# Tuning an antibody against a bacterial oligoribonuclease

The target is oligoribonuclease from Gammaproteobacteria: MSFHESNLIWLDLEMTGLEPKTDKILEIATIVTDCDLNILAEGPVIAIHQSDELLNGMDEWCVNQHGQSGLTERCRQSVFDEQYAIEQTIKFLEKWVPKGASPMCGNSIGQDRRFLNAYMPVLEDYFHYRNLDISTIKELARRWKPDVLKKVKKKGVHLALEDIHESIAELKVYRTEFFNL

The starting binder is an antibody Fv: VH: EVQLQESGPSLVKPSQTLSLTCSVTGDSVTRNSWSWIRKFPGNKLEYMGYIFTSGDTYYHPSLKSRISITRDTSKNQYYLQLNSVTTEDTATYYCARIYSSYWGQGTSVTVSS VL: DIVLTQSPATLSVTPGDSVSLSCRASQSIENLLHWYQQKSHESPRLLIKYADELISGIPSRFSGSGSGTDFTLSINSVETEDFGMYFCQQGGSFARTFGGGTKLEIK

Folding the sequences together gives this model.
Amino acid sequence: MSFHESNLIWLDLEMTGLEPKTDKILEIATIVTDCDLNILAEGPVIAIHQSDELLNGMDEWCVNQHGQSGLTERCRQSVFDEQYAIEQTIKFLEKWVPKGASPMCGNSIGQDRRFLNAYMPVLEDYFHYRNLDISTIKELARRWKPDVLKKVKKKGVHLALEDIHESIAELKVYRTEFFNL
Amino acid sequence: EVQLQESGPSLVKPSQTLSLTCSVTGDSVTRNSWSWIRKFPGNKLEYMGYIFTSGDTYYHPSLKSRISITRDTSKNQYYLQLNSVTTEDTATYYCARIYSSYWGQGTSVTVSS
Amino acid sequence: DIVLTQSPATLSVTPGDSVSLSCRASQSIENLLHWYQQKSHESPRLLIKYADELISGIPSRFSGSGSGTDFTLSINSVETEDFGMYFCQQGGSFARTFGGGTKLEIK
């Protein structure tokens, strides 16, 4: 039995850019861990359908990155909308974590929260209003103990599920190498 | 409790534009995705199109040239416009939240001269 | 468009009978098939989503099964309130469609 109020929901989005008012969500993934960062389950990985016009109109960096990862074609072929993504993600999360119990966990997760607020507000409401932002810890490590950052390994593939695994691994590095526990 | 209610004319002349309103209470038109569906005489149901949480729309290909779905967040309403109607557009029109049991009661529209 | 073929078109039964309604898709839609009920003068009501997930508040005498192209809605011991139209609806393409419906009527 692993359902628990102390479990942590990890989230990552892939987007067409950085501005929630004009950019769109391309992919969503979630992972649930316990409070010790042991992975309990991986949630659905959902590419969200987007028009050819939108996908072809992304800036040069996004076109290249999402083309190389295969995400652009997954979005073009997808039959899933944002409402489907909300429903399937919540259906997964409610098996593991009570509504409102977990902060939103990830790197620069405040940006992901802005996109959920604009496009998937029912899913945003499933999280506690607090964030567990690994990038905050990264900024402290850069300033106070920069050698710790040499131990953080990232491939930067820009796929939502893989990026979550990297965020969890990053926090484990900080737990052993940055925090005094 | 989520409730939806259609409103608009019950009679429209051929070649005119059919305009319907769906009023939503108990939920926000920007927090979920919404559809228009119609039921023809003879009990055939047809999805006409959707408006998603993003504000993007999808229209059934058979209607794409004459349909428009929009919303007004301040009134918590979303709308159907169907241009150039014919007698074949005579149907009961429903608004609904997709993937749910939340449907309006339906409004009967007759297209006749 | 994905065509959904429902059979039979009409099913006449006595309360207490158990029945099965068929929905066949023109191509595989995995489990992306939903069932609606519509009684006279009412709006459609979602009974089952994703082939076999019973909606909260729907009586347990309703059940769904199937995947791919062949799907079944079953009603164990039909009650008088169950008479009406039943529609399947697919989410296996963005151009979502309904089946033609099965009328469940009293014999």

The site centers on the target's Val79 to Lys91, a loop running into a helix that mixes greasy and charged side chains. His49 and a patch around Tyr119 lie nearby.

Numbering is sequential along each chain. Antibody residues are marked VH or VL, and all others belong to the target. Every structure here, like every gain, loss or tie, is a computational estimate rather than a measurement.

## The loops around Asp81 and Gln83

What happens with threonine in place of VH Asp56, arginine in place of VH Ile98, asparagine in place of VL Ser93 and arginine in place of VL Phe94? VH Asp56 forms a salt bridge with Lys24, and VL Phe94 rests against His49, Val79, Phe80 and Asp81. The other two only graze the target.

Predicted affinity decreases sharply, and no reliable pose emerges. Losing an ion pair and an aromatic contact together may be too much, though no single mutation can be blamed.

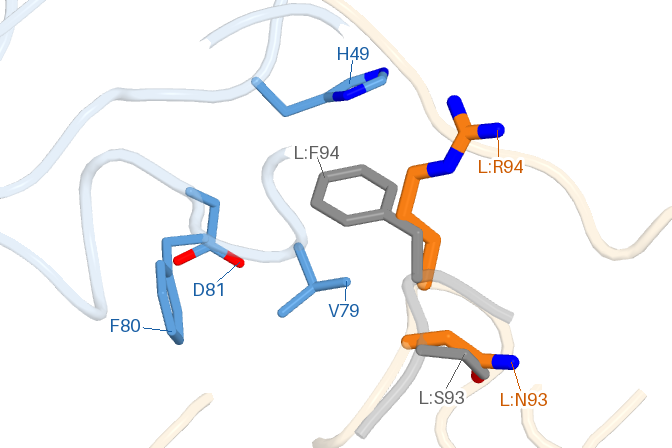
Arginine in place of VL Phe94 and asparagine in place of VL Ser93, overlaid on the earlier pose near His49, Val79, Phe80 and Asp81, with old side chains gray, new ones orange and target residues blue. Dashes in these pictures mark polar contacts in a single prediction; the text counts only contacts that most of the models share.

How does that same arginine in place of VL Phe94 fare alongside serine in place of VH Arg31? The latter lies against Pro121 and pairs with Asp125.

This pair is computed to be strongly unfavorable, again without a dependable pose. The shared arginine is a suspect, but this round also removes a salt bridge.

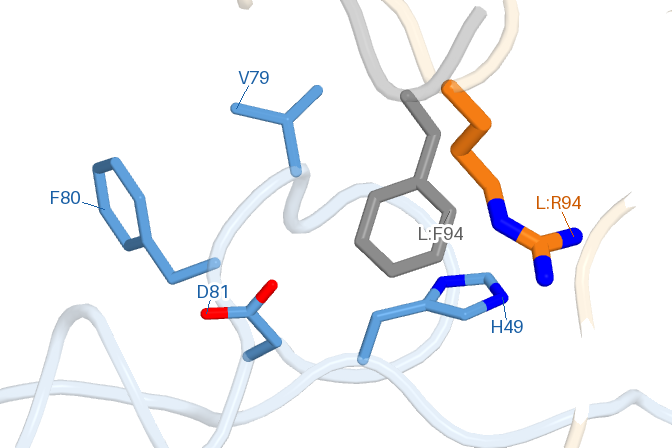
Arginine in place of VL Phe94, beside His49, Val79, Phe80 and Asp81.

What about tyrosine in place of VH Asn32, alanine in place of VH Tyr99, alanine in place of VL Glu53 and asparagine in place of VL Arg96? VH Asn32 hydrogen-bonds to Gln83, and VH Tyr99 covers Gln83, Tyr84 and Glu87. VL Glu53 pairs with Lys91, and VL Arg96 with Asp81.

The variant badly underperforms in silico and cannot be placed with confidence. Stripping a central ring and charged partners at once probably leaves too little to hold it.

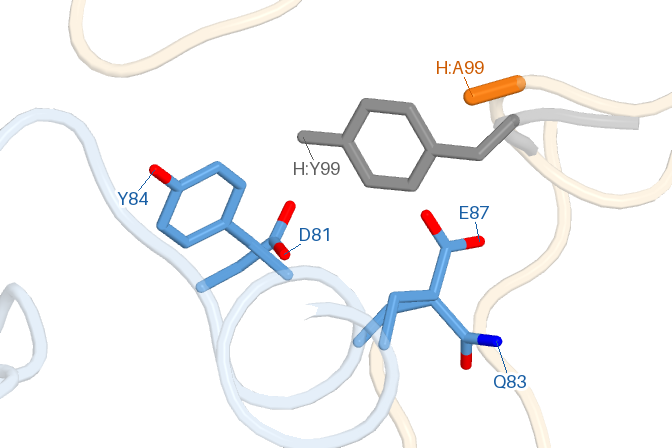
Alanine in place of VH Tyr99, overlaid on the earlier pose near Asp81, Gln83, Tyr84 and Glu87.

How do alanine in place of VH Ser54 and leucine in place of VL Gly92 work together? The serine sits against Tyr119, while the glycine just brushes Val79.

They are predicted to be highly deleterious. The alanine still meets Tyr119 and the leucine presses on Val79, but VH Asn32 loses its bond to Gln83, VH Phe52 leaves Asp81 and VH Tyr99 leaves Tyr84. The leucine's bulk may pry at the interface, though it is never tried alone.

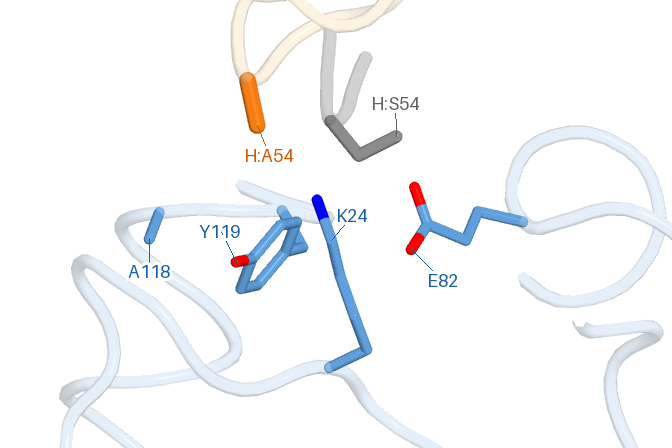
Alanine in place of VH Ser54, with Lys24, Glu82, Ala118 and Tyr119.

What follows from asparagine in place of VH Tyr99, tryptophan in place of VL Leu32, tyrosine in place of VL Phe94 and leucine in place of VL Arg96? VL Leu32 touches Phe80, and the others line the stretch from Val79 to Glu87.

Predicted affinity decreases steeply, leaving no trustworthy pose. As in round three, both VH Tyr99 and VL Arg96 are gone, which hints that at least one matters here.

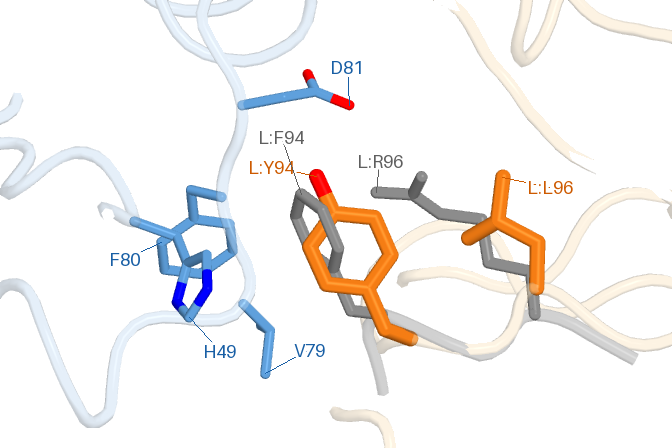
Tyrosine in place of VL Phe94 and leucine in place of VL Arg96, overlaid on the earlier pose near His49, Val79, Phe80 and Asp81.

## CDR-H2 and the region around CDR-L2

What does glycine in place of VH Phe52 do? In the starting design, still the best design so far, this ring lies against Asp81.

The mutation is computed to be favorable and is carried forward. Glycine makes no lasting contact, but VH Tyr50 now hydrogen-bonds to Asp81, while VH Tyr99 slips off Tyr84 and VL Phe94 off Asp81. A carboxylate probably prefers a hydroxyl partner to a greasy neighbor.

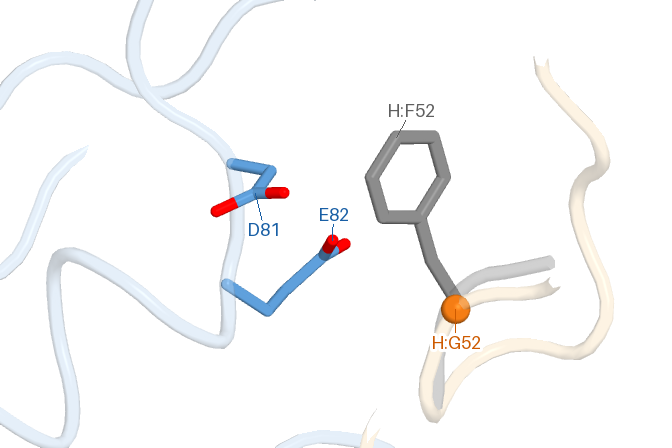
Glycine in place of VH Phe52, near Asp81 and Glu82.

And serine in place of VH Thr53, with leucine in place of VL Ile55? The threonine bonds to the backbone of Tyr119, and the isoleucine has no stable contact.

This variant underperforms the best design so far in silico. Serine keeps the bond and adds Pro121, while leucine stays out of contact. However, VH Arg31 leaves Pro121, and hydrogen bonds from VH Asn32 and VH Ser33 to Gln83 disappear, which may explain the cost.

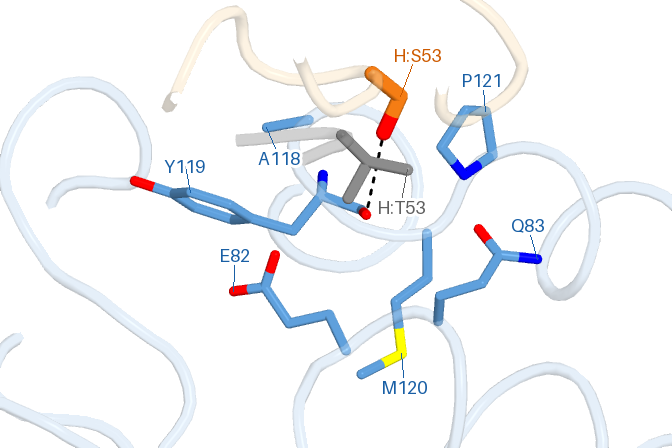
Serine in place of VH Thr53, with Glu82, Gln83, Tyr119 and Pro121.

What is the effect of serine in place of VL Tyr50, which leans on Tyr84 and hydrogen-bonds to Glu87?

It is predicted to be severely deleterious. Serine holds neither partner, the pose shifts, and VH Asp56 ends up near the like-charged Glu82. A hydroxyl evidently cannot do this job without the ring's reach and surface.

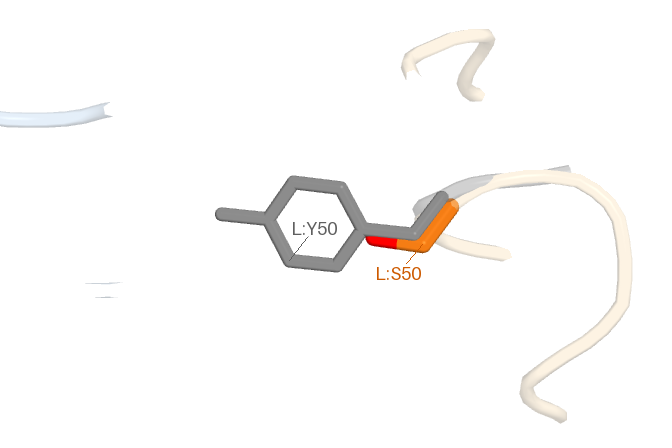
Serine in place of VL Tyr50, with the old binder overlaid on the new pose and no target residue close enough to draw.

How about glycine in place of VH Ser54, the residue against Tyr119?

The mutation is predicted to be about neutral and is not kept. Glycine only skims Ala118 and Tyr119, and VH Asp56 edges toward Glu82. The serine side chain seems to contribute little.

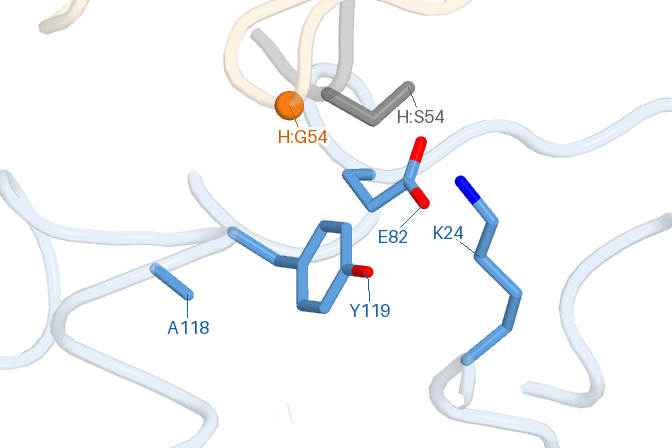
Glycine in place of VH Ser54, with Lys24, Glu82, Ala118 and Tyr119.

What comes of tyrosine in place of VL Lys49, a framework residue that forms a salt bridge with Glu87?

Predicted affinity decreases substantially. Tyrosine finds no steady partner and the other contacts hold, so the lost charge pair is the likely cause.

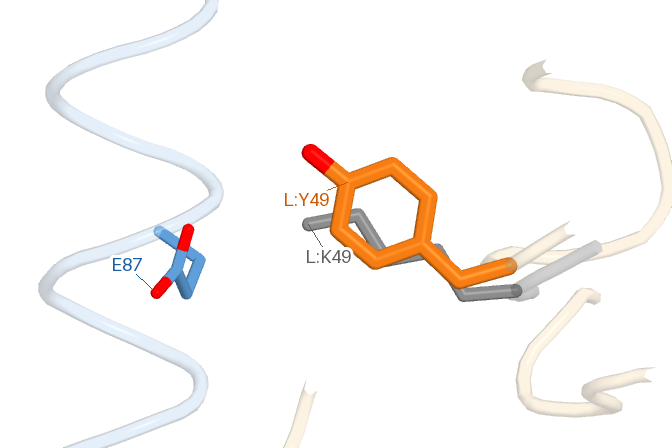
Tyrosine in place of VL Lys49, near Glu87.

How does arginine in place of VH Ser54 compare at the spot beside Tyr119?

It is computed to be unfavorable. Arginine bonds to Tyr119 and the backbone of Pro20 and Lys21, and VL gains contacts at Val79. Yet VH Asn32 and VH Ser33 lose their bonds to Gln83, suggesting that new contacts at the rim come at the center's expense.

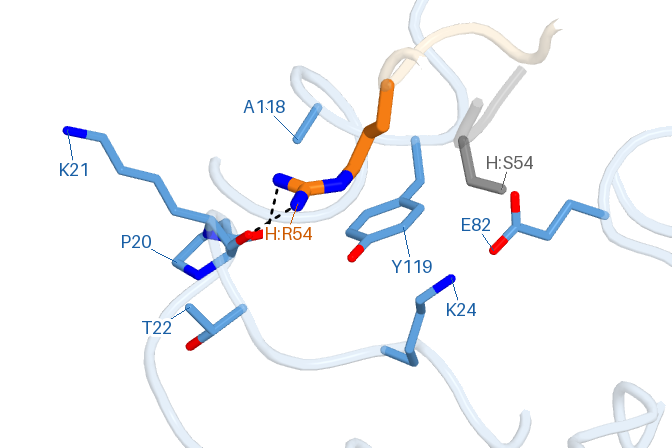
Arginine in place of VH Ser54, with Pro20, Lys21, Ala118 and Tyr119.

## The surfaces facing Tyr84 and Val79

What about tyrosine in place of VH Asn32, together with histidine in place of VL Asn31? The former hydrogen-bonds to Gln83, and the latter has no regular partner.

The pair outperforms in silico and becomes the best design so far. The tyrosine settles against Val122 and the histidine hydrogen-bonds to Tyr84. These contacts apparently outweigh the lost bonds to Gln83, including those from VH Ser33, though the credit cannot be split. The same tyrosine appeared in round three, a reminder that a group's result says little about each member.

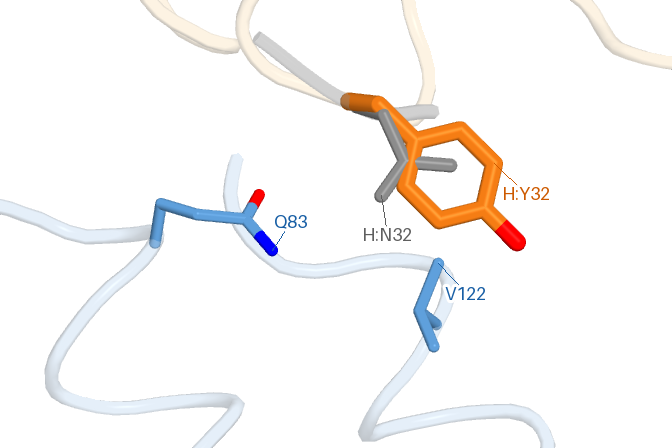
Tyrosine in place of VH Asn32, with Gln83 and Val122.

What results from serine in place of VH Tyr58, tyrosine in place of VL Leu32, leucine in place of VL Tyr50 and tyrosine in place of VL Phe94? In order, the old residues graze His49, touch Phe80 and Tyr84, lean on Tyr84, and cover His49 and Val79.

The set is computed to be very unfavorable. VL Tyr32 bonds to Asp81, but VH Tyr50 stops doing so. VL Leu50 keeps Tyr84, VH Ser58 is out of contact, and VL Tyr94 merely brushes Gln77. Lost cover over His49 and Val79 may contribute, but the contacts do not single out a cause.

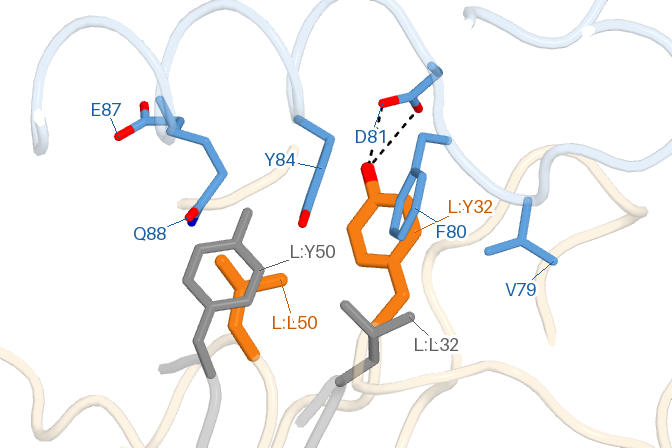
Tyrosine in place of VL Leu32 and leucine in place of VL Tyr50, with Phe80, Asp81, Tyr84 and Glu87.

How do phenylalanine in place of VH Gly52, threonine in place of VH Tyr58, tryptophan in place of VL Glu53 and lysine in place of VL Phe94 combine? The glycine has no steady contact and the tyrosine grazes His49. The glutamate pairs with Lys91, and VL Phe94 covers His49 and Val79.

Predicted affinity increases, and all four mutations are kept. The pose shifts: the restored VH Phe52 now takes over His49 and Val79, while VL Lys94 lies along Gln77 and Val79 and bonds to the backbone of Arg76. VL Trp53 spreads across Glu87, Gln88 and Lys91, and VH Thr58 stays clear. VH Tyr32 moves to Gln83, VH Ser33 bonds to Asp81, and VH Arg31 gives up Asp125. The ring at VH 52 may suit this pose because it has a greasier partner, though no mutation is isolated.

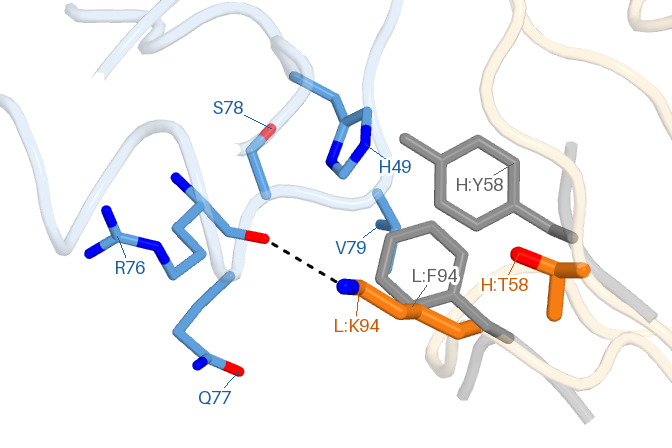
Lysine in place of VL Phe94 and threonine in place of VH Tyr58, with the old binder overlaid on the new pose near His49, Arg76, Gln77 and Val79.

## What this target wants

That variant is the best overall, with a confidently modelled interface and a predicted affinity far above the start: VH: EVQLQESGPSLVKPSQTLSLTCSVTGDSVTRYSWSWIRKFPGNKLEYMGYIFTSGDTTYHPSLKSRISITRDTSKNQYYLQLNSVTTEDTATYYCARIYSSYWGQGTSVTVSS VL: DIVLTQSPATLSVTPGDSVSLSCRASQSIEHLLHWYQQKSHESPRLLIKYADWLISGIPSRFSGSGSGTDFTLSINSVETEDFGMYFCQQGGSKARTFGGGTKLEIK

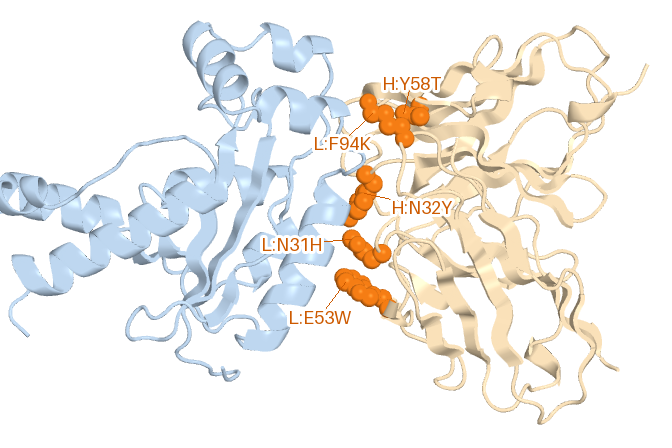
The final complex, with the target pale blue, the binder pale orange and side chains that differ from the start as orange spheres.

The predictions favor a firm hold on Tyr84 and Glu87. The clearest evidence is for a positive charge at VL 49 and a tyrosine at VL 50, each costly to replace on its own. VH Tyr99 and VL Leu32 add packing around Tyr84, while VL His31 supplies a hydrogen bond.

Asp81 appears to prefer a hydroxyl partner, such as VH Ser33. His49 and Val79 have aromatic cover in every design that is kept, from either VL 94 or VH 52. Broad rings at VH 32 and VL 53 and a lysine at VL 94 fit the final pose, though each arrives with other mutations.

The predictions argue for a small residue at VH 54 and against removing several central contacts at once. They also warn against chasing extra contacts at the rim when the center loosens in exchange.